Biochemist: The target is an OmpA-like domain-containing protein from Elusimicrobiota: MKLRTFLLFLCSAALFACASSQKNDEDIPRPAKRDPVIDEQAKKNEKLYNQSEARMAKTLRLPAITYEFDSIRPPEYAYPFLDKVANVMKDKPSLHLIVEGHTDVLGTAEYNYWLGASRAAAMKAYLVSRGVNAERIRIHSYGKDRPLTLDNSSDGRRTNRRVEFSFTTRQWNSIY

The starting nanobody, numbered sequentially along its chain, is: EVQLVESGGGLVQAGGSLRLSCVASGIDVRKRNLAWYRQPPGNERDWVATIDDDLIGYADSVKGRFTVSRDNAKNTLYLQMNSLEPEDTATYYCWDVRNNIWGQGTLVTVSS

Here is the predicted structure of the unmutated complex.
């Protein structure tokens, strides 16, 4: 099954950032530090894709997994969700997954980039153990830089402690 | 109550080594995300290293020189610091991330 319905949803989802002058390079589902081992041909293809009709990312956002604590391992309730994600990806080989780690405000930027990356990597590791090819999963950390709320109460910090997931059909090189 | 007590700081020559200790009470060091931070004179606290379960992270400035470890019997977190540089001069703190609790700090001075 192709993702034609997914494309329509991505167009609608992309309208969250629908200021007409929006910079496409700020739609950062991509890794913050992509390895320079990216194949030159794949780099050229990605650039052409982004510049043509596909300025909108073909992305379907999934429910986020929130953390009650500062831990790295997926919380217990996440595993049934991750199992479903793995099954969908095995059934639809064209899907790729973007996993984005986030933290609350406590600690420095460097610490929180590491914590967010570690959370995203733990999610990826589990999905790989369930049979998903690692090259189809890209991880990224925003640390504390992309809060959902500026509320610094314990409830606000809990809201920000999360991993976000998105499906996409966009091709990319493996950078791992 | 959670309490963290650092020790092992002192004066050391560049290229030398020190081992810092953080003795914890009120928590189990094996079950907690614990971090080392440092505050250079006149500067803000910087992250040094974190241990959570079996996962260890280091700031780029200390990778390959510093090592975090634990002693369960003493409920103690360690920071082994090797190849010390003058830029490592700071007060070093242990942080219980979950409770947002800091120790009192231990001063490390690295002479050139």

Structural biologist: All structures and effects on binding here are model predictions, with nothing measured.

Biochemist: What does V to I at position 97, in the binder's CDR3, do?

Structural biologist: It is predicted to destabilize the complex. V97 rests against the target's D70 and Y111, whereas the isoleucine design cannot be placed reliably. The larger branched side chain may be an awkward shape here. The starting sequence remains the working design.

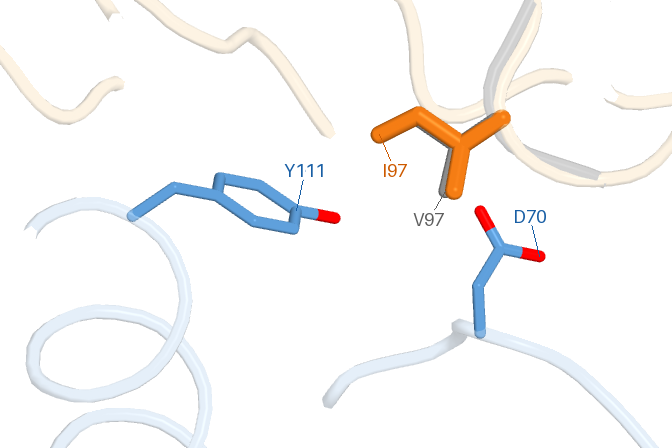
V to I at binder position 97, with the old side chain gray, the new one orange, and target D70 and Y111 blue. Here and below, any dashes link polar atoms that lie close in one sampled model; the discussion ignores those that don't recur across predictions.

Biochemist: And V to P at position 97?

Structural biologist: Proline is predicted to stabilize the complex, and it enters the working design. It stays against target D70 but leaves Y111. The D70 side chain also loses its hydrogen bond with binder N33 and its salt bridge with binder R98. Those losses don't explain a gain, though proline might stiffen the loop in a useful shape.

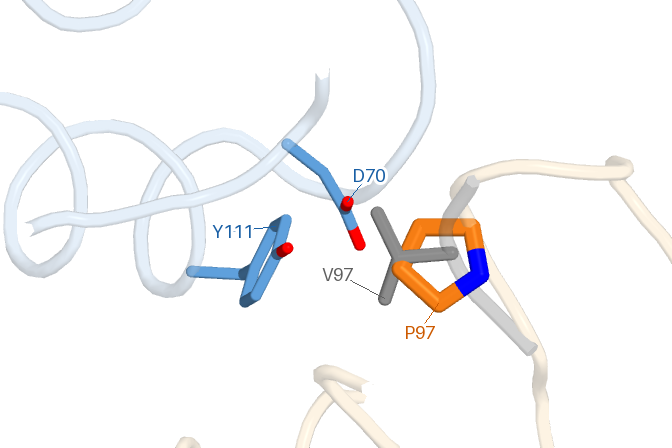
V to P at binder position 97, beside target D70 and Y111.

Biochemist: What about G to N at position 57, in CDR2?

Structural biologist: That is predicted to destabilize the complex greatly, so glycine stays. G57 only grazes W114 on a target helix, and with asparagine the binding arrangement becomes uncertain. There may be little room for a side chain, or the loop may need glycine's backbone freedom.

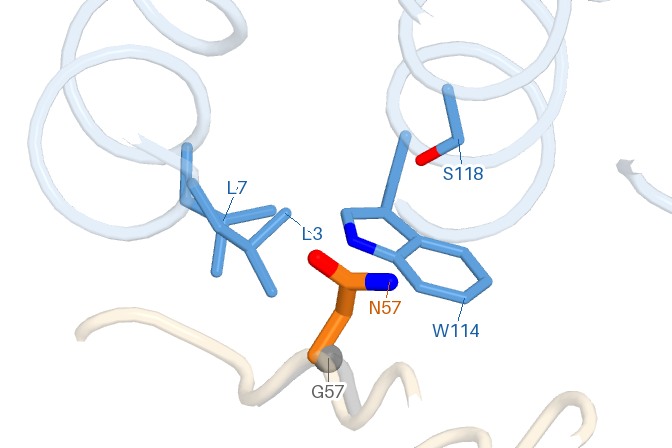
G to N at binder position 57, with target W114 and S118.

Biochemist: How does N to E at position 33, in CDR1, fare?

Structural biologist: It is predicted to destabilize the complex severely and is dropped. N33 hydrogen-bonds to the target's Y111 and to the backbone of its D70; the glutamate design finds no dependable placement. An amide can donate hydrogen bonds and a carboxylate cannot, and the negative charge probably also repels D70.

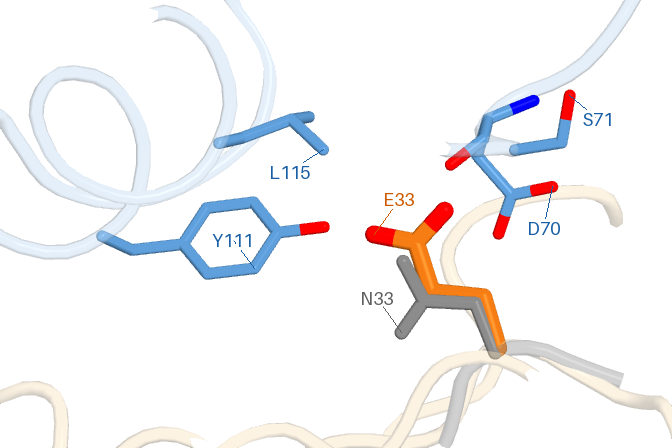
N to E at binder position 33, near target D70, S71 and Y111.

Biochemist: What happens with T to W at position 50, in CDR2?

Structural biologist: The substitution is predicted to destabilize the complex by a wide margin, leaving the working design unchanged. T50 lies against the target's Y111 and W114. With tryptophan the model cannot settle on a binding mode, plausibly because such a large ring crowds those aromatic residues.

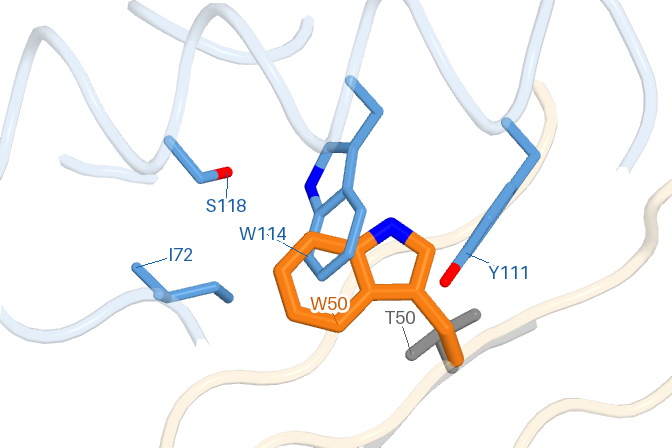
T to W at binder position 50, with target I72, Y111 and W114.

Biochemist: And L to V at position 55, in the same loop?

Structural biologist: Valine is predicted to stabilize the complex and is carried forward with P97. Leucine contacts the target's I72, while valine touches both I72 and W114. The shorter hydrophobic side chain may let CDR2 sit more snugly against this nonpolar patch.

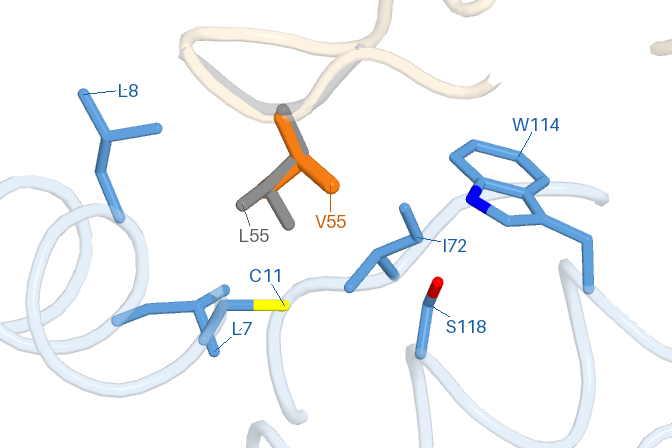
L to V at binder position 55, near target I72, W114 and S118.

Biochemist: What comes of Y to D at position 58, also in CDR2?

Structural biologist: It is predicted to destabilize the complex sharply, so tyrosine is retained. Y58 has no consistent contact with the target, yet the aspartate design has no trustworthy docked position. Contacts don't account for this; the ring may support the nanobody's own structure.

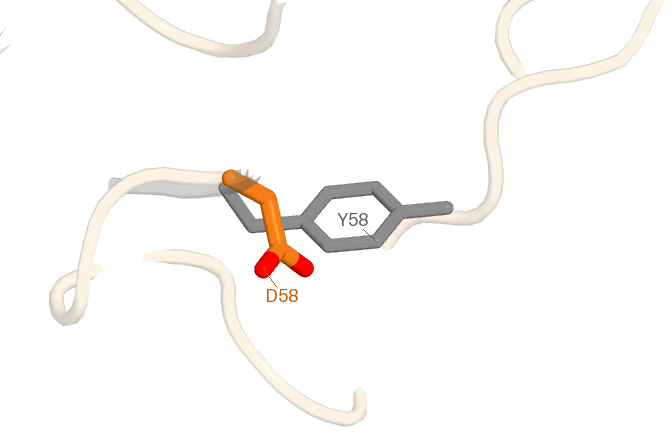
Y to D at binder position 58, with no target residue close enough to show.

Biochemist: How about W to M at position 95, in CDR3?

Structural biologist: Methionine is predicted to destabilize the complex greatly and is not kept. W95 lies against target L106, G107 and Y111, but M95 makes no lasting contact. Binder N33 also loses its hydrogen bond to Y111, and binder Y37 loses both its packing against target T108 and its hydrogen bond to that residue's backbone. The broad ring seems to brace the surrounding interface.

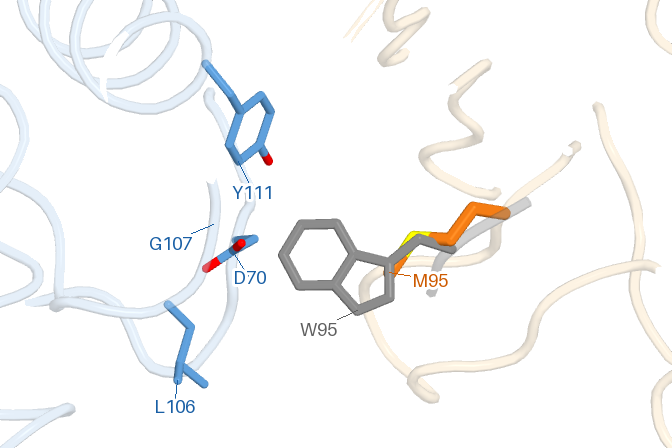
W to M at binder position 95, with target L106, G107 and Y111.

Biochemist: What does N to D at position 33 do?

Structural biologist: It is predicted to destabilize the complex strongly, so the working design keeps asparagine. N33's hydrogen bonds to target Y111 and the D70 backbone give way to an uncertain binding mode. Aspartate is nearly the same size as asparagine, which suggests that, as with glutamate, the trouble is the charge or the missing donor.

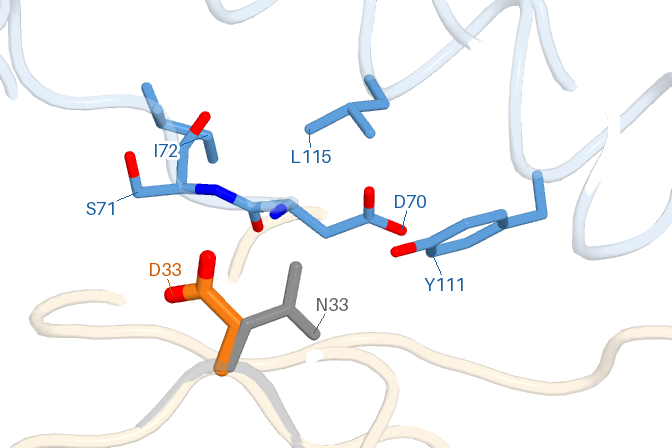
N to D at binder position 33, beside target D70, S71 and Y111.

Biochemist: And R to I at position 98, in CDR3?

Structural biologist: This substitution is predicted to destabilize the complex severely, and arginine stays. Either side chain touches the target's F69, but with isoleucine the binder shifts on the target. The salt bridge to target D70 is already absent from the working design, so its loss cannot be the cause. Perhaps a short, branched residue reaches F69 only by displacing the binder.

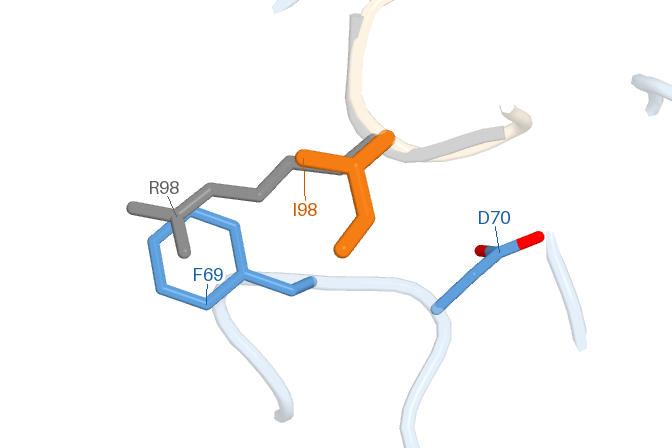
R to I at binder position 98, with target F69 and D70.

Biochemist: What about N to Q at position 33?

Structural biologist: Glutamine is predicted to stabilize the complex, joining V55 and P97 in the working design. It preserves the hydrogen bonds to target Y111 and the D70 backbone and adds packing against D70, although binder V55 loses touch with target W114. The extra methylene probably improves the fit while keeping the neutral amide that this site appears to prefer.

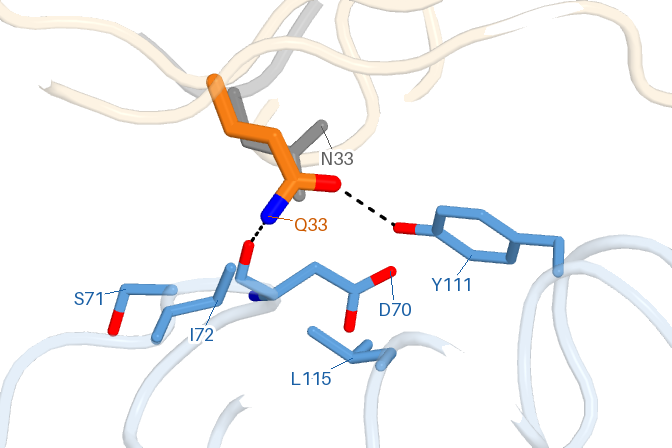
N to Q at binder position 33, near target D70, I72 and Y111.

Biochemist: How does I to F at position 56, in CDR2, turn out?

Structural biologist: It is predicted to destabilize the complex greatly and is set aside. Isoleucine and phenylalanine both merely brush the target's W114, so the contacts offer no explanation for so large an effect.

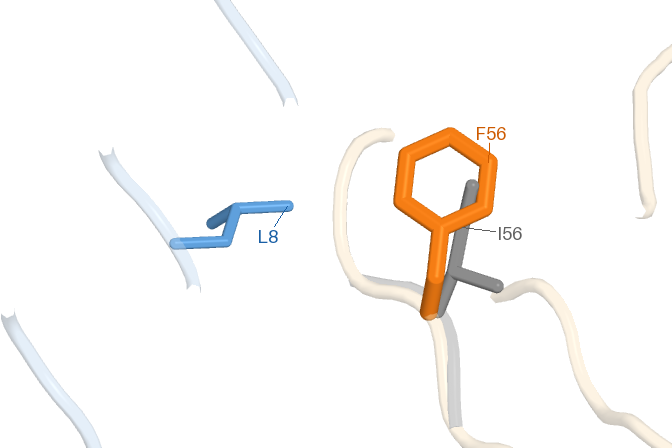
I to F at binder position 56, with target L8.

Biochemist: And T to A at position 50?

Structural biologist: This one is predicted to stabilize the complex, and the working design takes it on. Alanine lies against target Y111 and W114, just as threonine does. Together with the tryptophan result, that suggests a tight space where a small, nonpolar side chain fits the aromatic rings best.

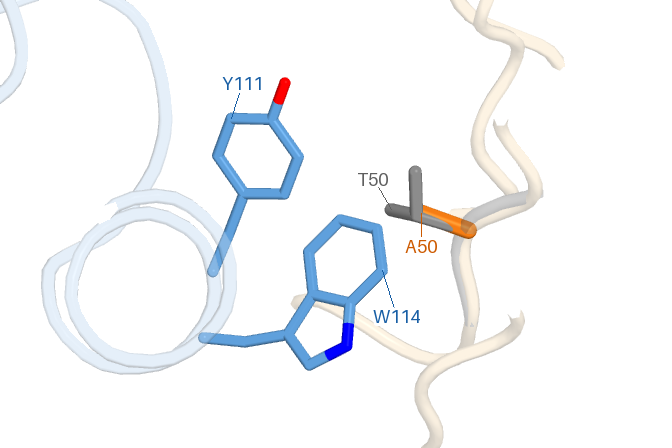
T to A at binder position 50, beside target Y111 and W114.

Biochemist: What happens with Q to Y at position 33?

Structural biologist: Tyrosine is predicted to destabilize the complex sharply, so Q33 remains. Glutamine nestles against target D70 and Y111 while making its hydrogen bonds, but the tyrosine design has no convincing placement. Being neutral seems insufficient: a rigid ring is probably too bulky and cannot reproduce the amide's geometry.

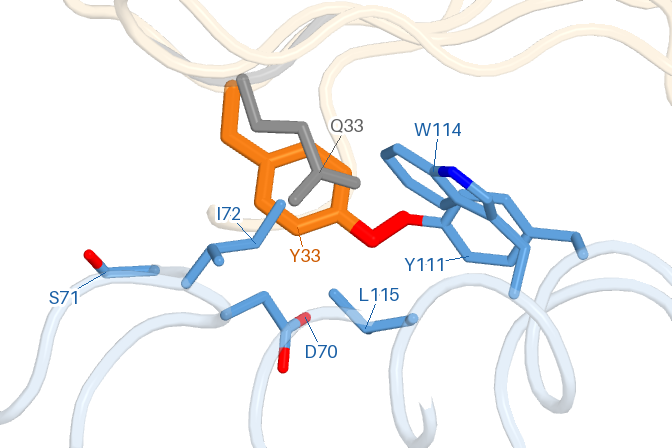
Q to Y at binder position 33, with target D70, Y111 and W114.

Biochemist: What is the effect of P to E at position 97?

Structural biologist: It is predicted to destabilize the complex strongly and is discarded. Proline sits against target D70, and with glutamate it is unclear how the binder would dock. Repulsion from D70, and perhaps from the target's nearby D104, is a likely reason.

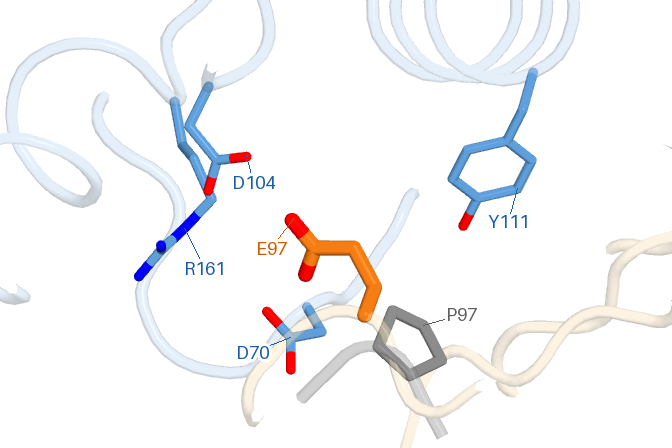
P to E at binder position 97, near target D70, D104 and Y111.

Biochemist: And P to R at position 97?

Structural biologist: Arginine is predicted to leave the complex about as stable as before, so the working design keeps proline. Where proline touches only target D70, arginine also contacts target L106 and Y111, forms a salt bridge with D104, and hydrogen-bonds to N112 and the L106 backbone. Binder R98 regains its salt bridge with D70 too. The cost of immobilizing a long, charged side chain and stripping away its water may offset these additions.

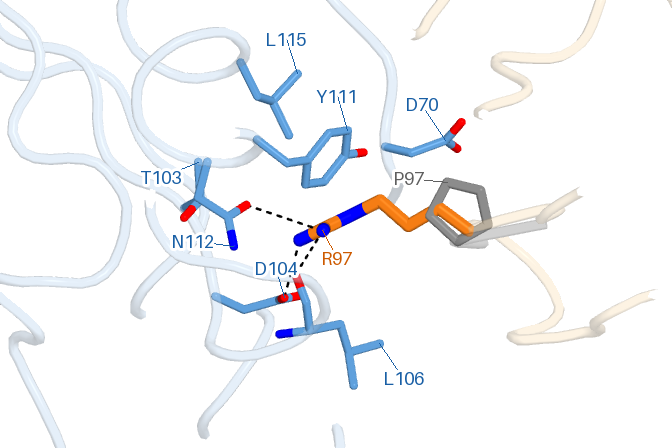
P to R at binder position 97, with target D70, D104, L106, Y111 and N112.

Biochemist: Which design is best overall?

Structural biologist: The one combining N to Q at position 33, T to A at position 50, L to V at position 55 and V to P at position 97. Together these are predicted to stabilize the complex greatly relative to the start, and the interface is modelled with confidence.

Its sequence is: EVQLVESGGGLVQAGGSLRLSCVASGIDVRKRQLAWYRQPPGNERDWVAAIDDDVIGYADSVKGRFTVSRDNAKNTLYLQMNSLEPEDTATYYCWDPRNNIWGQGTLVTVSS

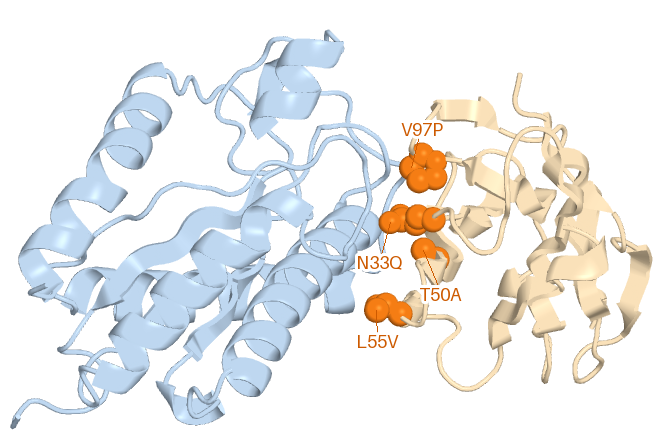
The whole final complex, with the target pale blue, the binder pale orange and the side chains that differ from the start as orange spheres.

Biochemist: So what does this target want from a binder?

Structural biologist: The predictions favor close, nonpolar packing around the target's helical Y111 and W114 and the adjacent loops. On the binder, that means a small residue such as alanine at 50, a compact valine at 55 against target I72, and the broad ring of W95 across target L106, G107 and Y111. Beside target D70, they favor a neutral amide at binder position 33, preferably glutamine, and proline at 97, where arginine does about as well. R98 is preferred to isoleucine against target F69.

The modelled interface also includes binder W47 against the helix, binder Y37 on target T108, and a salt bridge from binder D53 to target R73, though no substitution tests these.

The predictions argue against acidic residues at binder positions 33 and 97, large rings at 33 and 50, isoleucine at 97 and methionine at 95. They also favor keeping the binder's I56, G57 and Y58, which have little or no contact with the target yet tolerate none of the replacements tried.